# Nanobody edits against a flavin reductase

Target, flavin reductase from Hyphomicrobiales: MAEDEHSGPSLPKPSADQFKTSMRHLAGAVCVVTTGEGDQRTGFTATSVTALSADGPTIMTALNRGSSSWRALERGRHFCINILSAEHQAVAQSFSGFGGAQGADRYEGARWWQMETGGLALEGALASFDCELEEAIIHRSHAIVIGLVRTIATFDANEPLLYWRGAYRHLKA

Starting nanobody (VHH), numbered sequentially along the chain: DVQLQESGGGLVQAGGSLRLSCAASGSTGSINMIGWWRQAPGKEREFVARITRGGSTNLADSVKGRFTISIDSAENTLALQMNRLKPEDTAVYYCFALSKRPYWGQGTQVTVSS

Modelled complex:
């Protein structure tokens, strides 16, 4: 029997605030996901990027379906995942909407090049993964997107940009 | 390290042809893909064409049927034959090589007048 949402002993759910507060303890590597074309290019800052399988290979991340990034990604069916170095905090902030940056404006202040599927790679990212959208799994307000990786470009940098407890962090190497 | 040097750019009328060349030197044995990207004013560098180590080619939709990418085995050079050029093909064309990391040439200007 499938575990139904409402049968058996009903345990209380944590509040949204408790969940958000607790999730701040999960340290994450900061990535920027780019999608869209030309004047409609957009993207978002993510800490939910993870390798899925070396067979493909495939990589995944999640995003809010209400975002311009979801609309552009769904339409164009491609995206590029950029793992940020410690020097890319301003890029991370721009793609999270800091200072009001939207759409193509988020790309200002950095240099980019188009990968084969159309997504934009950040010059100097620790790694850039050129993805075709292979599958999107809709769950409530979000989508989990699985990308088939076509090309990987790597740049030698000495440390990643991290996010932990609501702040950008750096390793001491 | 890999060094890339482009040649063959210039001014041409719409409908005309140009052939770009790229000479690669240095640690060329590690190159897994080599190709051409271009950048028009106010735009990012966009993909044009590439060849992988295995010989697989790919071209951007905007140039398919008009451009041909090849390696001249006698000269060990990468070439881009550009036919039926349009004003929208005007850009700086960069030779690009990907090993673990990307390498770029200095670029050659192609200008297509109407």

All structures here were computed, and every effect on binding is a prediction from an interface score rather than a measurement.

## CDR2 and the CDR3 loop

The first mutant combined N58→D in CDR2 with L98→I in CDR3 and was inferior to the starting design by the score. Binder N58 had hydrogen-bonded to target E116, and L98 had rested against target A153. The mutant could not be placed reliably on the target. Aspartate may have been repelled by the glutamate, but the effects of the two edits could not be separated.

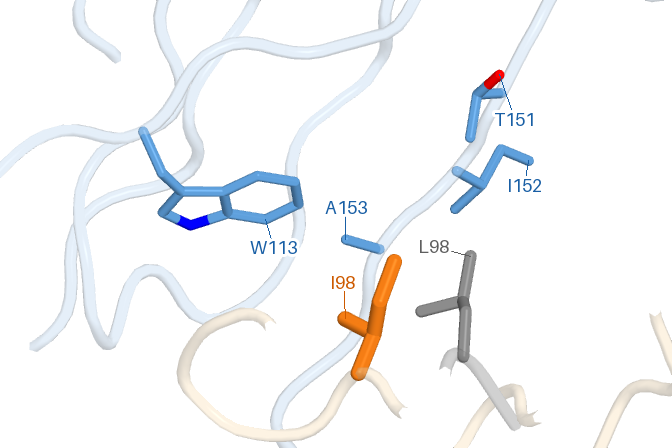
L98→I near target W113, T151, I152 and A153, with the old side chain in gray, the new one in orange and target residues in blue. The close-ups each come from a single predicted structure, whose polar contacts are dashed; only those that persist from model to model count as bonds in the text.

N58→K alone was also inferior to the start. It replaced the neutral hydrogen-bond partner of target E116 with a long, positive side chain. Although the charges were complementary, the modelled position of the binder was uncertain, so no new contacts could be assigned.

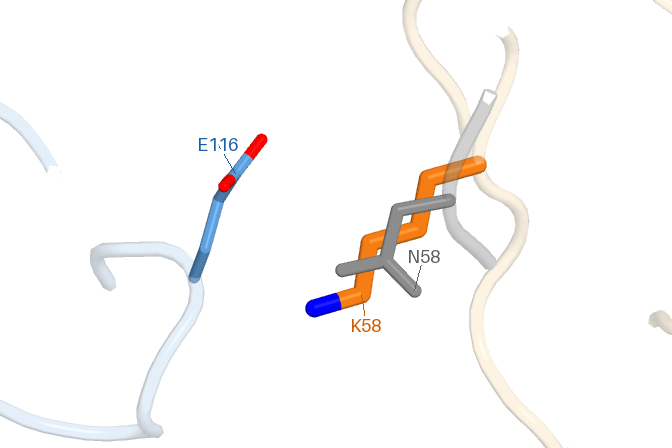
N58→K beside target E116.

The CDR3 edit S99→V was far superior by the score, and this mutant became the current lead. Neither serine nor valine touched the target consistently. Elsewhere, binder R50 lost its packing against target E116 but kept the salt bridge. These contacts did not explain the gain, though the β-branched valine may have steadied the loop.

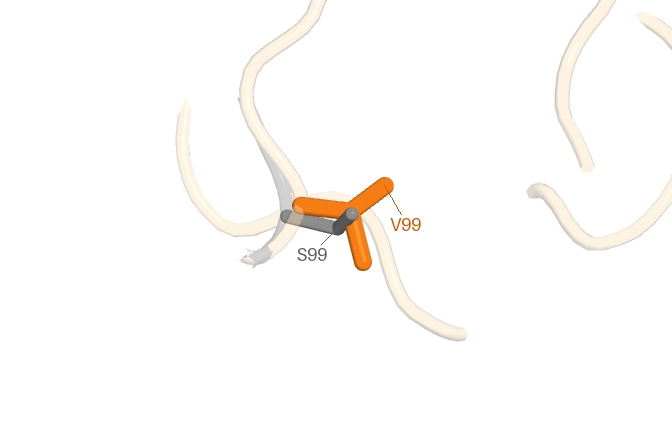
S99→V, with no target residue close enough to be drawn.

## CDR2 at the target's E116 loop

With N58→R, the mutant was far inferior to the current lead. Arginine lay against target E116 and formed a salt bridge in place of the asparagine's hydrogen bond. Binder R50 already paired with that glutamate, so a second positive charge may have added more crowding than attraction.

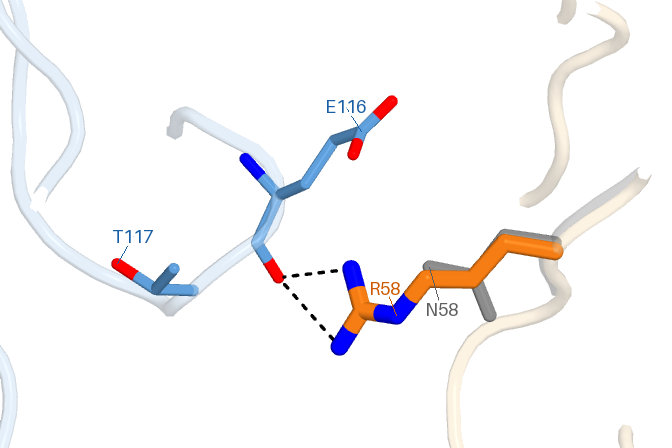
N58→R with target E116 and T117.

R50→N in CDR2 likewise proved far inferior by the score. The edit removed the arginine that formed a salt bridge with target E116, and the complex could no longer be modelled with confidence. Asparagine, being shorter and uncharged, probably could not replace that pairing.

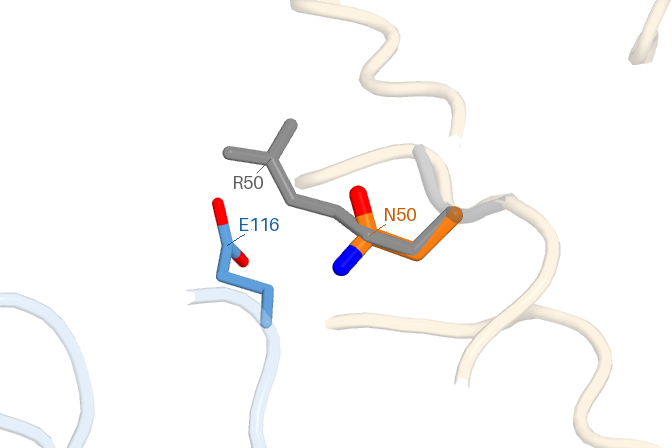
R50→N near target E116, with the mutant laid onto the earlier design's pose.

The score rated N58→A far inferior to the current lead. Alanine only grazed target E116, and its methyl group could not supply the hydrogen bond that asparagine had made. This suggested that the polar contact was useful and that simply making room was not enough.

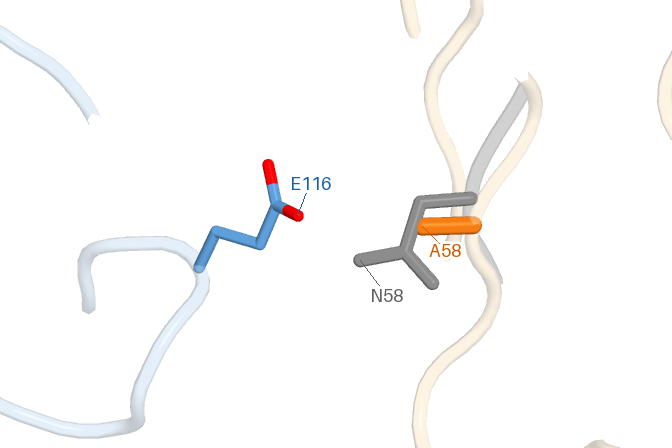
N58→A beside target E116.

## Contacts with target W113, E116 and F155

A mutant carrying F96→V and R101→N, both in CDR3, was far inferior by the score. Binder F96 had leaned on target W113, whereas the smaller valine made no lasting contact. N101 kept the arginine's contact with target F155 and hydrogen-bonded to the backbones of target T154 and D156. Framework R45 also gained a bond to the backbone of target W112. The added bonds may not have made up for the lost nonpolar contact, although neither edit was tested alone.

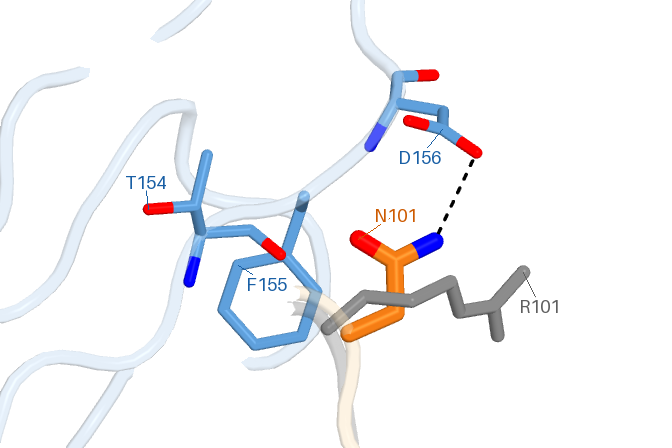
R101→N with target T154, F155 and D156.

N58→Y gave a mutant far inferior to the current lead. A bulky aromatic ring replaced the small amide that had bonded to target E116, and no dependable binding geometry emerged. The ring may have fitted poorly against this charged loop.

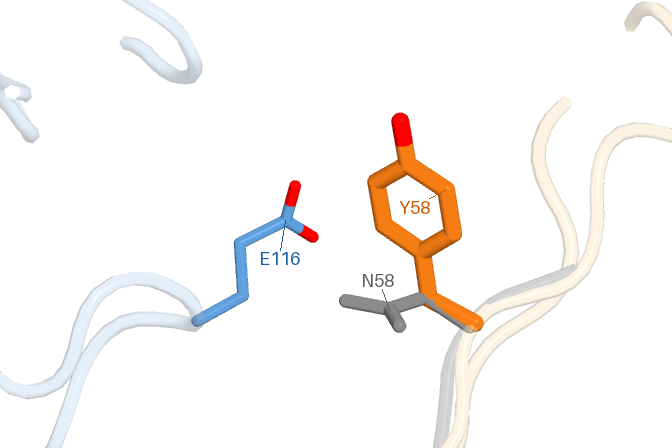
N58→Y beside target E116.

By the score, R101→S was inferior. Serine hydrogen-bonded to the backbone of target T154 but gave up the arginine's contact with target F155. A long side chain can lie along an aromatic ring, and the short serine apparently lacked the reach.

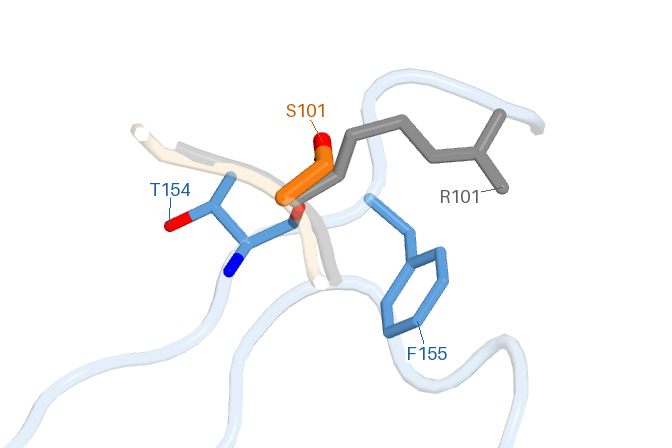
R101→S with target T154 and F155.

R101→Y was far inferior to the current lead. Tyrosine could in principle have stacked on target F155, where arginine had rested, but the mutant's placement was too uncertain to show such a contact. Size and aromatic character were evidently not enough here.

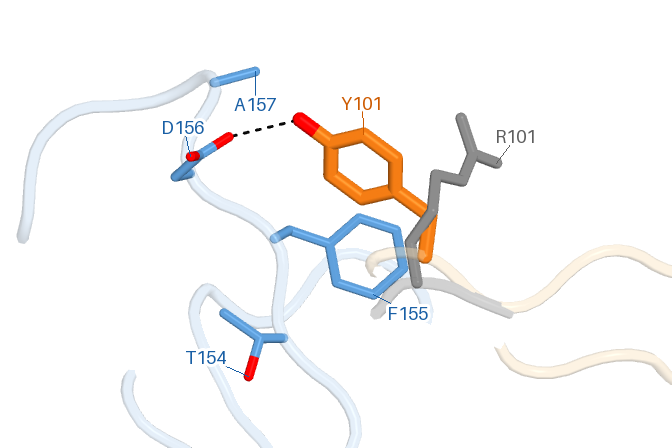
R101→Y with target T154, F155, D156 and A157.

The edit F96→M was superior by the score and joined V99 in the current lead. Methionine lay against target W113, just as phenylalanine had. The contacts therefore did not distinguish them, but a flexible side chain of similar reach may have conformed better to the indole ring.

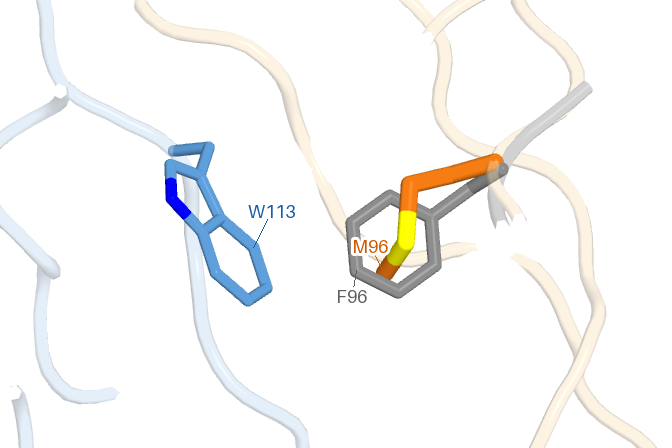
F96→M with target W113.

## The E116 loop and the neighboring strands

Pairing N58→K with the reversion M96→F produced a far inferior mutant. Lysine rested on target E116, formed a salt bridge with it and hydrogen-bonded to its backbone, while F96 still met target W113. The reversion undid an earlier gain and probably accounted for part of the loss. As with arginine at 58, a new salt bridge did not ensure an improvement.

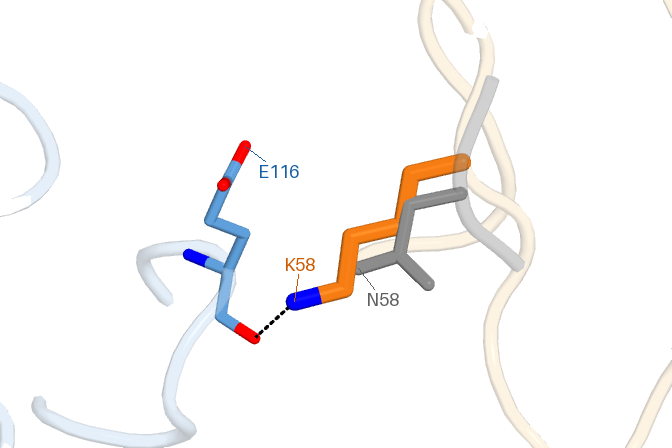
N58→K with target E116.

Together, K100→P and P102→F in CDR3 were far inferior by the score. Binder K100 had shared a backbone hydrogen bond with target T154, and P102 had nestled against target W113 and F155. The mutant had no trustworthy modelled arrangement. Proline lacks a backbone NH and restricts the chain, so removing it at one position and adding it at another may have reshaped the loop.

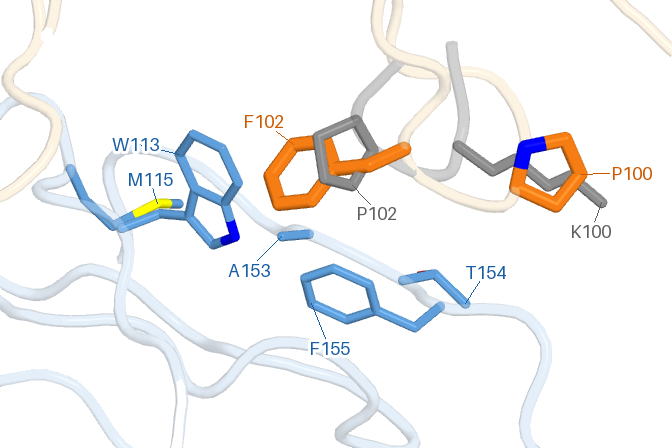
K100→P and P102→F with target W113, M115, A153, T154 and F155.

The CDR2 pair T52→D and N58→K was superior by the score, and both edits entered the current lead. Position 52 had no persistent target contact before or after. K58 lay along target E116 and hydrogen-bonded to its backbone, this time without a salt bridge. Since the earlier K58 mutants had been inferior, D52 may have helped by offsetting the positive charge of binder R50 and K58. That remained an inference, because neither edit was tested alone on this background.

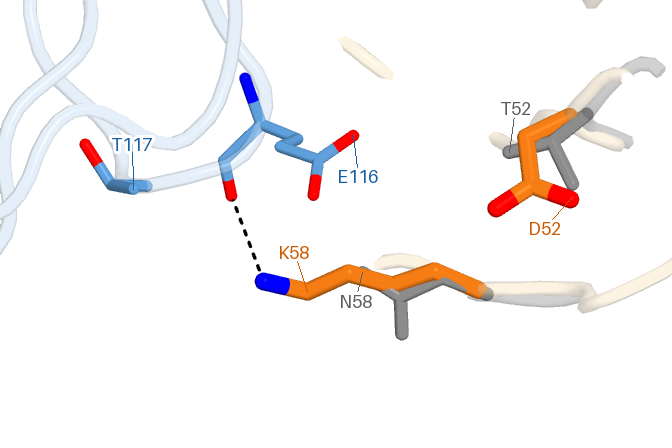
T52→D and N58→K with target E116 and T117.

K58→D was far inferior to the new lead. The lysine's backbone bond and packing gave way to a negative charge close to target E116. Binder F47 also lost contact with that glutamate, while R50 gained packing against it. Charge repulsion was the likely cause, consistent with the first mutant, which also carried D58.

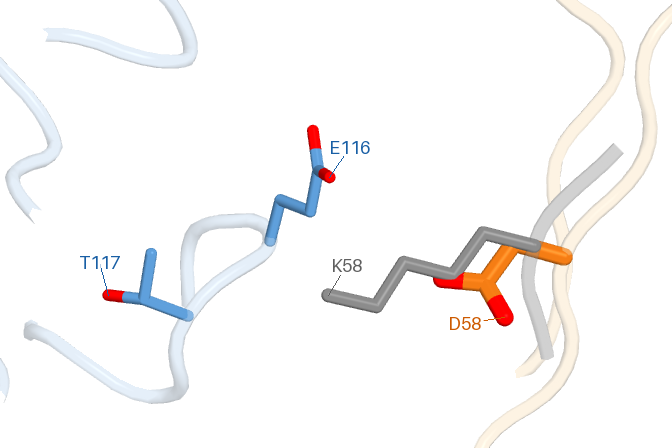
K58→D with target E116 and T117.

## CDR3 along target T154 and F155

The double edit K100→R and R101→Y was inferior by the score. R100 kept the backbone hydrogen bond to target T154 and added packing against it. Y101 touched target F155 but lacked the backbone bond to T154 that R101 made in the current lead. That loss may have outweighed the added contact, though the pair was scored only together.

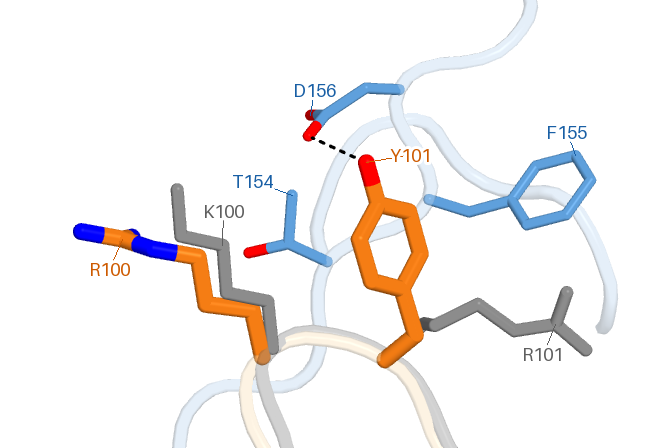
K100→R and R101→Y with target T154, F155 and D156.

R101→P was inferior to the current lead as well. Proline maintained contact with target F155, but both binder 100 and 101 lost their backbone bonds to target T154, against which K100 now merely rested. Binder P102 also lost contact with target W113. The missing NH and rigid ring probably disturbed the loop's alignment with the target strand.

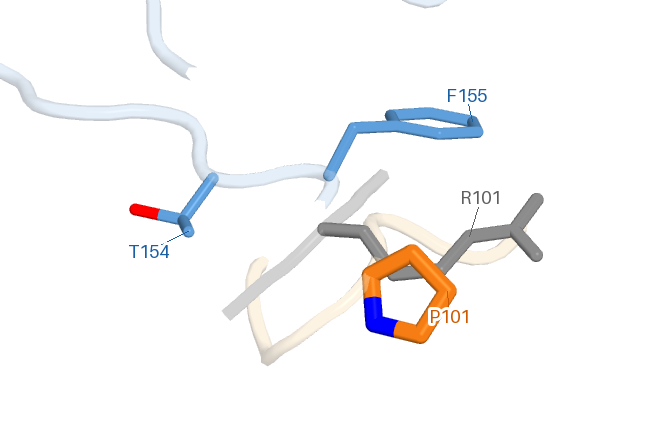
R101→P with target T154 and F155.

## What the target wants from a binder

The best design carried T52→D, N58→K, F96→M and S99→V. It was far superior to the start by the score, and its interface was predicted with confidence.

Final sequence: DVQLQESGGGLVQAGGSLRLSCAASGSTGSINMIGWWRQAPGKEREFVARIDRGGSTKLADSVKGRFTISIDSAENTLALQMNRLKPEDTAVYYCMALVKRPYWGQGTQVTVSS

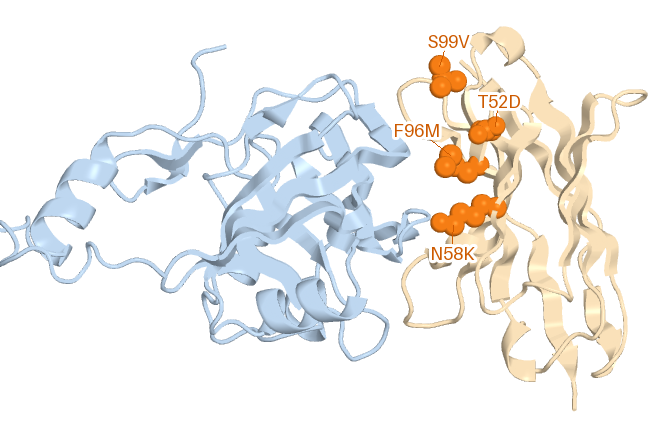
The final complex, with the target in pale blue, the binder in pale orange and side chains that differ from the start as orange spheres.

The predictions favored a nonpolar cradle around target W113, built from binder W37, R45, M96, P102 and W104. Position 96 did best with flexible methionine, ahead of phenylalanine. Binder W37, R45 and F47 also hydrogen-bonded with target Q114, and E44 formed a salt bridge with target R41 while touching target W112 and L120. These framework residues were never edited, so their importance rested on the modelled contacts alone.

At target E116, the predictions favored arginine at binder 50 and a hydrogen-bond donor at 58, either asparagine or, alongside D52 and M96, lysine. Aspartate, alanine, tyrosine and arginine at 58 were all disfavored, and an extra salt bridge was no guarantee of stronger predicted binding.

Along target A153 to F155, the predictions favored keeping binder L98, K100, R101 and P102, which combined backbone bonds to target T154 with packing on A153 and F155. No replacement for R101 improved on it, and mutants with proline at 100 or 101 fared worse. Valine was preferred to serine at 99 despite making no consistent target contact, so positions that may shape the loop deserve attention alongside those that touch the target.